The stretch of target that the binder covers is a patchwork: parts of two helices, the loop that follows one of them, and the edges of two strands that lead into the tail. Greasy spots sit among many charged side chains, most of them acidic, with two lysines as the main positive points. The target is a putative Se/S carrier protein-like domain-containing protein from Bacillota, and the binder is a nanobody, a single antibody domain that grips mainly through its loops. Both are numbered sequentially along the chains shown.

Target sequence: MNLDSYYVATFYSTNYALKCEKILKTKNLNIKLIPVPRQVSSNCGLAARFSPECLSIFLDLCKEGTIEVEGVYSVEKDGKSLTFTELDLT

Starting nanobody sequence: EVQLVESGGGLVQPGGSLRLSCVGSGRDFSISSVGWYRQAPGQEPEFLARIFTGGKKLYADSVKGRFTISRDLAKSTVYLQMDYLKPEDTAVYYCNAVSHDTGESAWGQGTQVTVSS

Here is the predicted structure of the unmutated complex.
Amino acid sequence: MNLDSYYVATFYSTNYALKCEKILKTKNLNIKLIPVPRQVSSNCGLAARFSPECLSIFLDLCKEGTIEVEGVYSVEKDGKSLTFTELDLT
Amino acid sequence: EVQLVESGGGLVQPGGSLRLSCVGSGRDFSISSVGWYRQAPGQEPEFLARIFTGGKKLYADSVKGRFTISRDLAKSTVYLQMDYLKPEDTAVYYCNAVSHDTGESAWGQGTQVTVSS
């Protein structure tokens, strides 16, 4: 298990992020909102952070239209640095 | 309530193209994401693509690069452009709309696509 990697999803607005949080809580998923990282956006707002074991379920929710995202990034920690790589969902 | 009608299916030769249309009605269509699925006889339904209310597009790996989803809000229509069609693409194709506000889901009745020489 690589504890230094996780995923971040971004949203079109704070309203989308809050709706996503509400839905994910009813599904008992370990996903939490964080301030959007500057590496993925210059705008203030909320993003969702989740561990790799949640990725498949999260993407299924996106495919079925239950949640809507602007993008999803894999995050790898390399010492003090973080590397954000956007998943090609398109 | 949202109602959906698919059209544009038919018989096409391998390597050919078709454009499917999903025409929506009802007050929630403009705030719904729309997806395309297909089902061949004896198979489970397969996700193909979805376009979110915000415009983000998702594709299944099996069709990425060959299928393109798009939306014309003025015509209340979502399209699936299918290029380089293969016999394996033969199926009934369905569109699905999910309201962002309510989570309410609607399905069309499907349109047949047959890819055969």

Every structure and every outcome below was computed, not measured, and no laboratory test has yet shown whether any of these designs binds.

In the starting model, the nanobody's second binding loop (CDR2) did most of the work. Its Arg50 hydrogen-bonded to the backbone of the target's Lys63 and Glu64. Phe52 packed on target Cys62, Glu68 and Val69, Thr53 hydrogen-bonded to target Tyr16 and Glu68, and Lys56 formed a salt bridge with target Glu86. Leu58 lay on target Cys62 and Lys63, while Tyr59 paired backbone to backbone with target Leu89. From the third loop (CDR3), His100 reached target Tyr16 and Lys19. Each step below changed one or two binder residues in the parent, the best design so far; a variant became the new parent only when it was predicted to be better.

The opening step combined p.Lys56Asn in CDR2 with p.His100Ser in CDR3. Together they were predicted to be severely damaging, and the parent stayed. Lys56 had held target Glu86 by a salt bridge and packed on target Glu70; Asn56 kept hydrogen bonds to target Tyr12 and the nearby strand but lost the salt bridge. Ser100 kept only a backbone hydrogen bond to target Lys19. Neutral asparagine cannot replace lysine's charge, which probably contributed, though the pair cannot be separated.

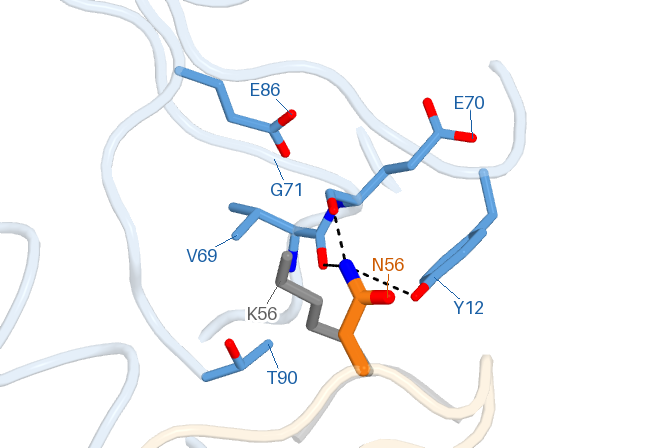
Close-up of p.Lys56Asn, with the old side chain gray, the new one orange and target residues including Tyr12, Val69, Glu70 and Glu86 blue. The close-ups each come from a single predicted structure, whose polar contacts are dashed; some don't hold up in repeat predictions, and the text doesn't count them.

The next step paired p.Gly55Val with p.Leu58Arg, both in CDR2. The modelled interface deteriorated sharply, and the parent was kept. Gly55 had only grazed target Tyr12, whereas Leu58 packed on target Cys62 and Lys63. The variant gave no trustworthy placement, so its contacts cannot be read. One likely factor is that Arg58 put a positive charge where an oily side chain had rested, right beside a target lysine.

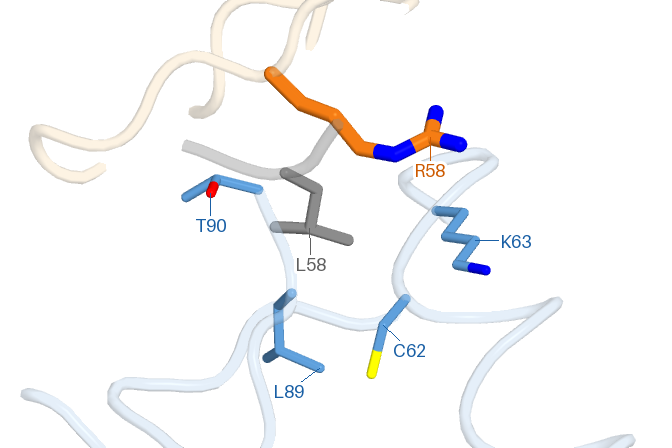
Close-up of p.Leu58Arg with target residues Cys62, Lys63, Leu89 and Thr90.

A single replacement followed, p.Gly54Ser, at a CDR2 glycine lying close to target Tyr12, Tyr16 and Glu68. It was predicted to be strongly damaging, so the parent was unchanged. Ser54 did gain a hydrogen bond and packing on target Tyr12. Yet neighbouring Thr53 lost its hydrogen bond to target Tyr16 and its backbone hydrogen bond to target Glu68, and Phe52 let go of target Val69. Even a small side chain may crowd this spot.

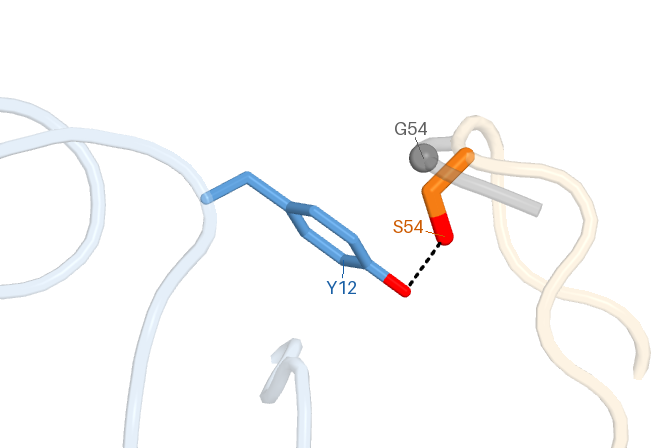
Close-up of p.Gly54Ser beside target Tyr12.

Two CDR2 residues changed in the next step: p.Phe52Ile and p.Tyr59Gly. By the model, this variant was about as likely to bind as the parent, which was therefore retained. Ile52 still packed on target Glu68 and Val69, exchanging Cys62 for Tyr12. Gly59 kept the backbone pairing with target Leu89 but lost the packing on target Thr90. Since that pairing uses only backbone, it could plausibly survive the loss of the side chain. Whether one replacement offset the other is unknown.

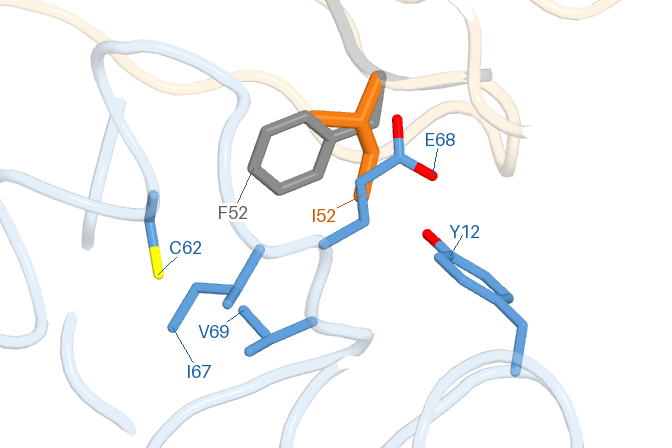
Close-up of p.Phe52Ile with target residues Tyr12, Cys62, Ile67, Glu68 and Val69.

p.Arg50Lys and p.Thr53Asp were then made together in CDR2. The pair was predicted to be highly damaging, and the parent remained in place. Arg50 had bonded to the backbone of target Lys63 and Glu64, and Thr53 to target Tyr16 and Glu68. No dependable arrangement emerged for the variant. Asp53 would place a negative charge near target Glu68, also negative, which may have hurt; the effect of Lys50 cannot be told apart.

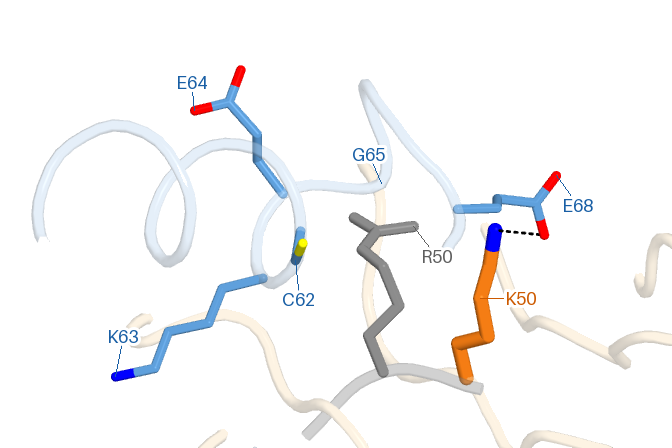
Close-up of p.Arg50Lys with target residues Cys62, Lys63, Glu64, Gly65 and Glu68.

The following step tested position 50 by itself, with p.Arg50Tyr. This variant was much less likely to bind, by the model, and the parent held. Arg50 had hydrogen-bonded to the backbone of target Lys63 and Glu64 and packed against target Glu64 and Gly65. The model could not place Tyr50 with any assurance, so no replacement contacts can be claimed. Losing a positive charge beside acidic Glu64 is one plausible reason.

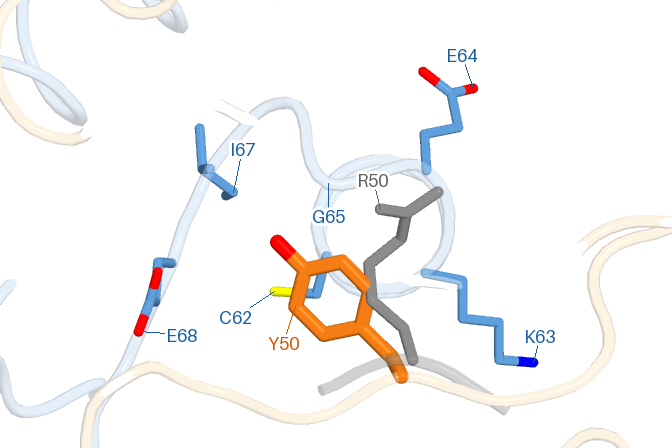
Close-up of p.Arg50Tyr with target residues including Lys63, Glu64, Gly65 and Glu68.

In the next step, p.Phe52Leu in CDR2 was joined by p.Val98Ile in CDR3. The modelled interface became far poorer, and the parent was not replaced. Phe52 had covered target Cys62, Glu68 and Val69, and Val98 had rested on target Gly65. The predicted complex was too uncertain to show what either new residue did, so the contacts offer no explanation.

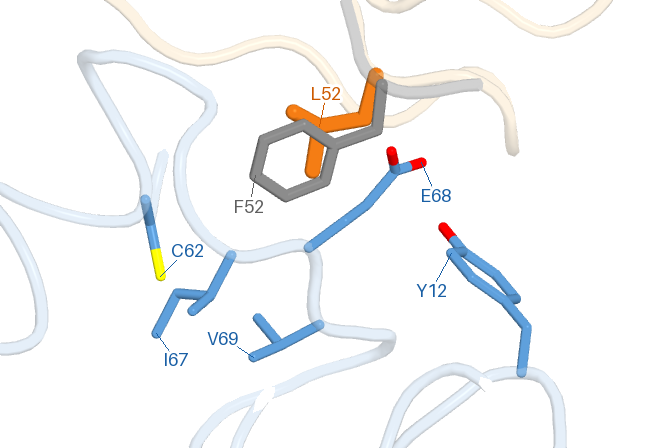
Close-up of p.Phe52Leu with target residues Tyr12, Cys62, Ile67, Glu68 and Val69.

p.Phe52His and p.Lys56Glu came next, again both in CDR2. The combination was predicted to be gravely damaging, leaving the parent as it was. His52 gained a hydrogen bond to the backbone of target Cys62 but no longer packed on target Val69. Glu56 kept only a backbone hydrogen bond to target Tyr12. An acid in place of lysine faces target Glu70 and Glu86, both acidic, so repulsion probably played a part.

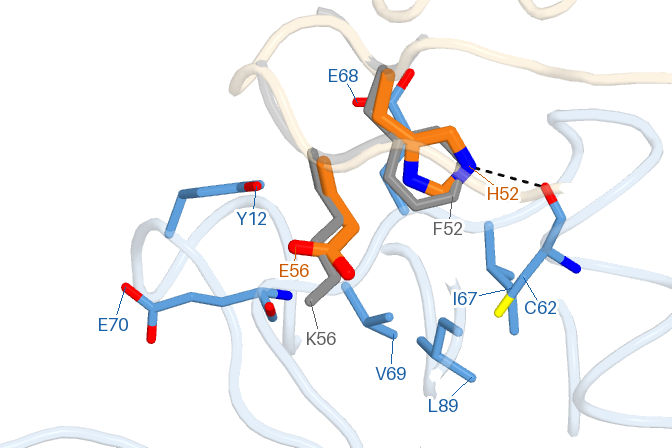
Close-up of p.Phe52His and p.Lys56Glu with target residues including Tyr12, Cys62, Glu68, Val69 and Glu70.

The next step changed two neighbours in CDR2, p.Thr53His and p.Gly54Arg. The variant was less likely to bind, by the model, though not drastically so, and the parent stayed. Arg54 added packing on target Tyr12, Tyr16 and Glu68, plus a backbone hydrogen bond to Glu68. His53, however, kept only the hydrogen bond to target Tyr16. Elsewhere, Tyr37, Phe52 and Lys56 each lost a contact. The bulk of the two new side chains may have disturbed the surrounding loop.

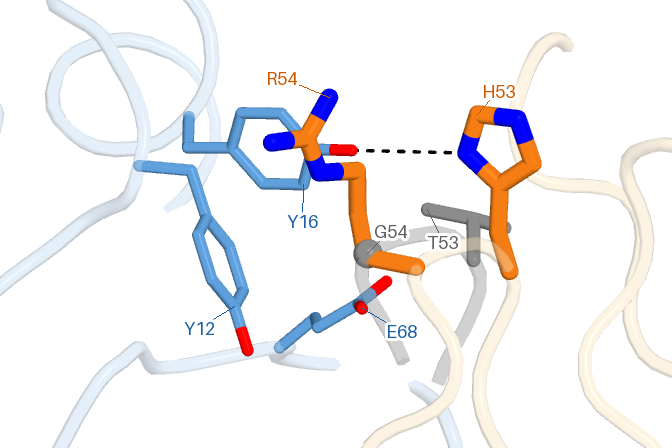
Close-up of p.Thr53His and p.Gly54Arg with target residues Tyr12, Tyr16 and Glu68.

p.Phe52Leu then appeared without a partner. On its own it was predicted to be severely damaging, and the parent was kept. Of the three target residues Phe52 had packed on, Leu52 held only Glu68, giving up Cys62 and Val69. Backbone hydrogen bonds from binder Lys56 to target Tyr12 and from Tyr59 to target Leu89 disappeared too. Leucine's smaller side chain probably covered less of this patch.

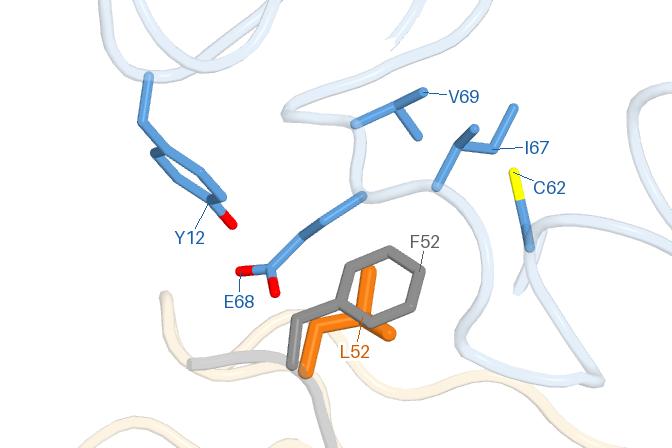
Close-up of p.Phe52Leu, made alone, with target residues Tyr12, Cys62, Ile67, Glu68 and Val69.

Another single replacement was p.Lys56Arg, which swaps one positive side chain for another. It was predicted to be damaging, to a moderate degree, and did not displace the parent. Arg56 preserved the salt bridge with target Glu86 and the backbone hydrogen bond to target Tyr12. What vanished was the hydrogen bond to the backbone of target Glu70 and the packing on that residue. Arginine's larger head group may fit less well here, even with the charge unchanged.

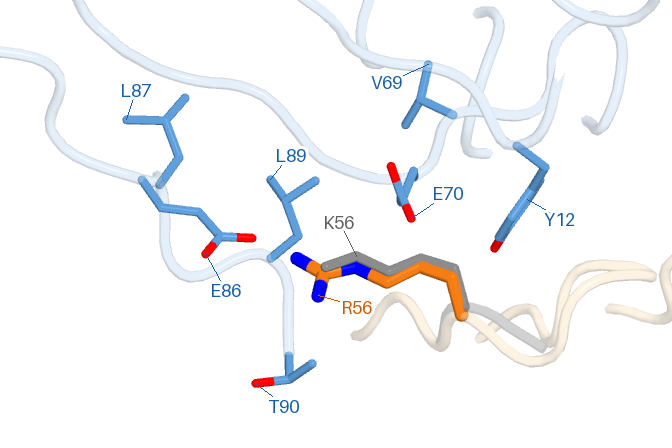
Close-up of p.Lys56Arg with target residues including Tyr12, Val69, Glu70 and Glu86.

The next step joined p.Phe52Val with p.Lys57Leu in CDR2. The modelled interface deteriorated clearly, and the parent went on unchanged. Val52 packed only on target Glu68, losing Cys62 and Val69, while position 57 merely brushed target Leu89 and Thr90 before and after. His100 also lost its hydrogen bond to target Lys19. Valine is much smaller than phenylalanine, which could explain the thinner cover, but the share due to Leu57 is unknown.

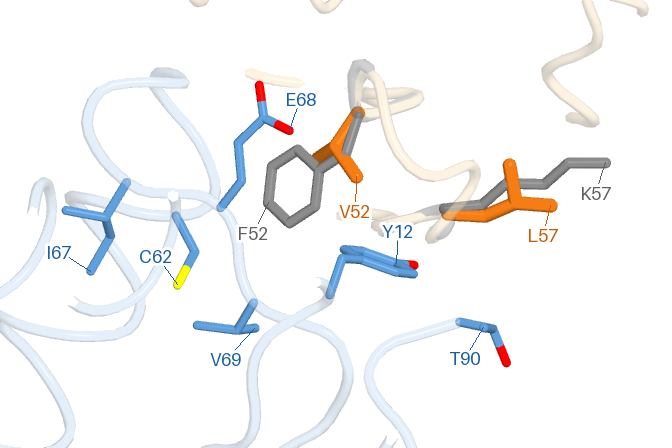
Close-up of p.Phe52Val and p.Lys57Leu with target residues including Tyr12, Cys62, Glu68, Val69 and Thr90.

p.Lys57Ser in CDR2 was next combined with p.His100Trp in CDR3. Together they were predicted to be advantageous, and this variant became the new parent. Trp100 still packed on target Tyr16 and Lys19, now reached target Asn15 as well, and exchanged the old hydrogen bond to Lys19 for one from its own backbone. Ser57 stayed at the margin, as Lys57 had. Tryptophan's large aromatic surface is a reasonable explanation, but Ser57 may have helped, since neither was tested alone.

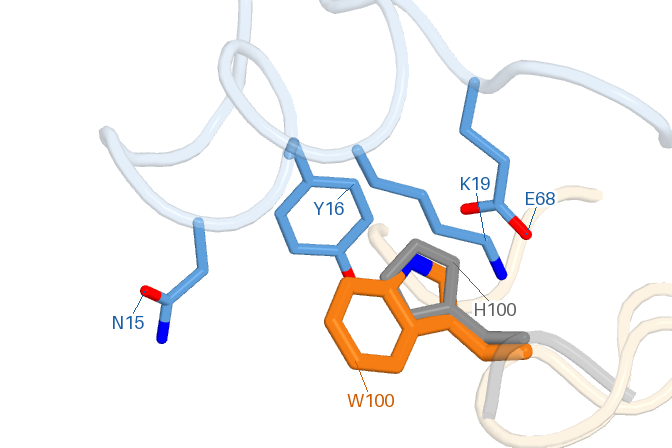
Close-up of p.His100Trp with target residues Asn15, Tyr16, Lys19 and Glu68.

With Ser57 and Trp100 now in the parent, the next step made p.Arg50Ser and p.Leu58Glu in CDR2. The pair was predicted to be profoundly damaging, and the new parent stood. Arg50 had bonded to the backbone of target Lys63, and Leu58 had packed on target Cys62, Lys63 and Leu89. The variant's binding position was unreliable. Short, uncharged Ser50 cannot reach or attract as arginine does, and this probably mattered, but Glu58 may be equally to blame.

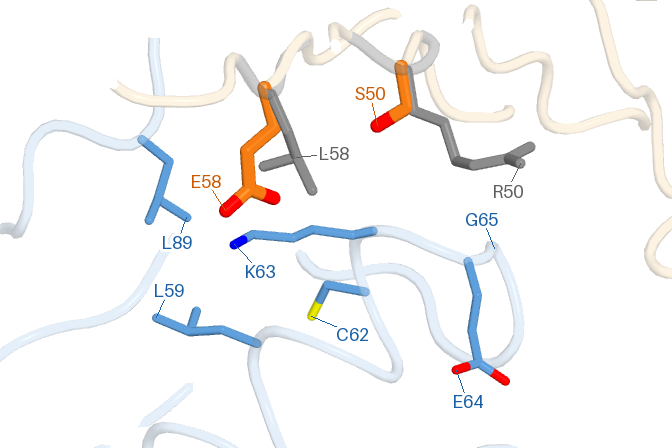
Close-up of p.Arg50Ser and p.Leu58Glu, the variant laid onto the earlier design's pose, with target residues including Cys62, Lys63, Glu64 and Leu89.

p.Phe52Arg in CDR2 and p.Asn96Ala in CDR3 followed. This variant was far less likely to bind, by the model, so the parent remained. Phe52 had packed on target Cys62, Glu68 and Val69; Asn96 had only skimmed target Glu64. Where the new residues would settle was unclear. A charged arginine is a poor stand-in for an oily side chain over Cys62 and Val69, which may be part of the reason.

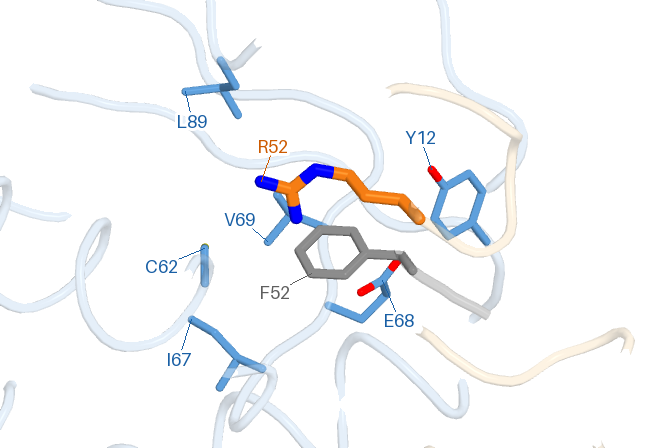
Close-up of p.Phe52Arg with target residues including Cys62, Ile67, Glu68 and Val69.

Two leucines entered CDR2 in the next step, p.Gly54Leu and p.Lys56Leu. They were predicted to be damaging, though not extremely, and the parent was retained. Leu54 packed on target Tyr12 and Tyr16, and Leu56 on target Val69, so oily contact increased. Against that, the salt bridge to target Glu86 and the hydrogen bond to the backbone of target Glu70 were gone. Leucine carries no charge to answer Glu86, a likely cost.

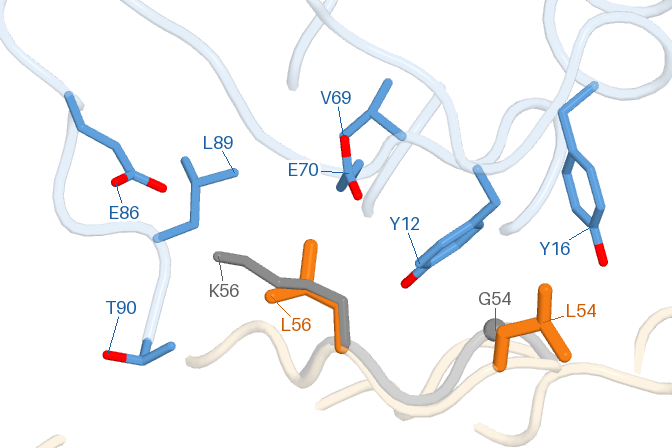
Close-up of p.Gly54Leu and p.Lys56Leu with target residues including Tyr12, Tyr16, Val69, Glu70 and Glu86.

The next step placed p.Ser33Arg in the first binding loop (CDR1) alongside p.Phe52Leu in CDR2. The modelled interface worsened greatly, and the parent was not changed. Ser33 had only light contact with target Gly65 and Glu68, while Phe52 held its usual patch. With no firm predicted placement, the role of Arg33 remains open; Leu52 had already been predicted to be harmful alone in the earlier parent.

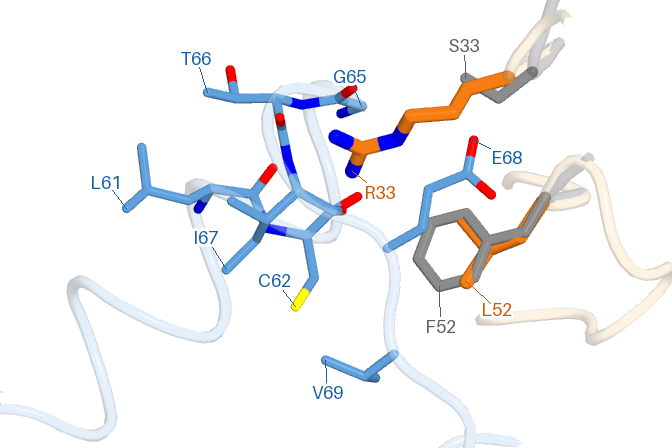
Close-up of p.Ser33Arg and p.Phe52Leu, the variant laid onto the earlier design's pose, with target residues including Cys62, Gly65, Glu68 and Val69.

p.Tyr59Val was then made alone in CDR2. It was predicted to be advantageous, and the variant became the parent. Val59 kept both the backbone pairing with target Leu89 and the packing on target Thr90. The one recorded gain was nearby, where the binder's framework residue Lys64 now also packed on target Leu89. That modest change hardly accounts for the improvement, so the cause is uncertain.

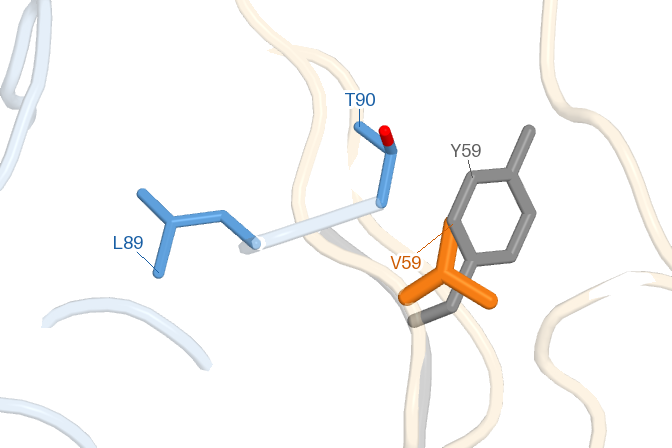
Close-up of p.Tyr59Val with target residues Leu89 and Thr90.

The next step, in the parent carrying Val59, brought together p.Phe52Tyr in CDR2 and p.Ser99Lys in CDR3. The two were predicted to be severely damaging, and the parent stayed. Tyr52 gained a hydrogen bond to the backbone of target Cys62 but lost the packing on target Val69. Lys99 made no lasting contact, where Ser99 had lightly touched target Lys19. Two positive charges near each other may repel, though the damage cannot be assigned to either replacement.

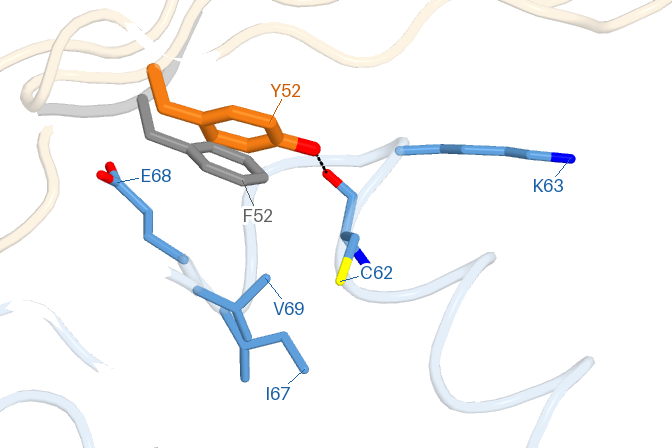
Close-up of p.Phe52Tyr with target residues Cys62, Lys63, Ile67, Glu68 and Val69.

The best design overall, by the model, was therefore the parent holding p.Lys57Ser, p.Tyr59Val and p.His100Trp.

Best nanobody sequence: EVQLVESGGGLVQPGGSLRLSCVGSGRDFSISSVGWYRQAPGQEPEFLARIFTGGKSLVADSVKGRFTISRDLAKSTVYLQMDYLKPEDTAVYYCNAVSWDTGESAWGQGTQVTVSS

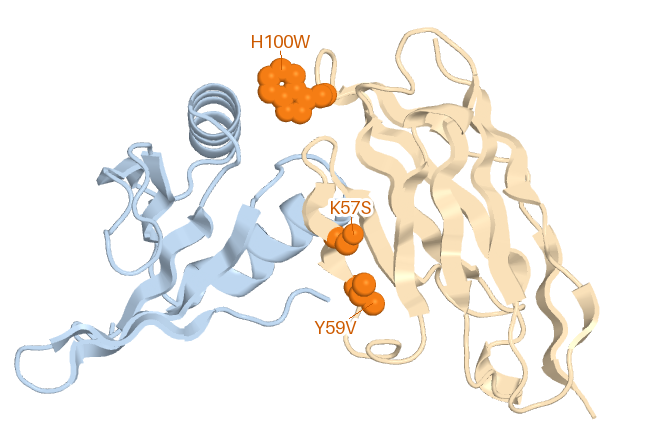
The whole final complex, with the target pale blue, the binder pale orange and the side chains that differ from the start shown as orange spheres.

What this target wants, as far as the predictions show, is a CDR2 kept largely intact. They favor arginine at position 50, facing target Lys63 to Gly65; tyrosine alone was harmful there, and lysine and serine failed only in company. At 52 they favor phenylalanine over target Cys62, Glu68 and Val69. Leucine alone was harmful, while isoleucine held level alongside a second change, so an aromatic ring may not be essential.

Threonine suits 53, near target Tyr16 and Glu68, and glycine suits 54, where serine alone did harm. Position 56 favors lysine, which answers target Glu86 and also meets Glu70; arginine kept the charge and still fell short. An oily residue at 58 looks sensible, since both charged variants did badly, each with a partner. At 59 valine was favored, and the backbone pairing with target Leu89 seems to matter more than a large side chain.

In CDR3, a broad aromatic at 100 looks promising over target Asn15, Tyr16 and Lys19, although its benefit was never separated from that of Ser57. The predictions advise against acids facing Glu68, Glu70 or Glu86, and against trading the central CDR2 contacts for new ones at the rim.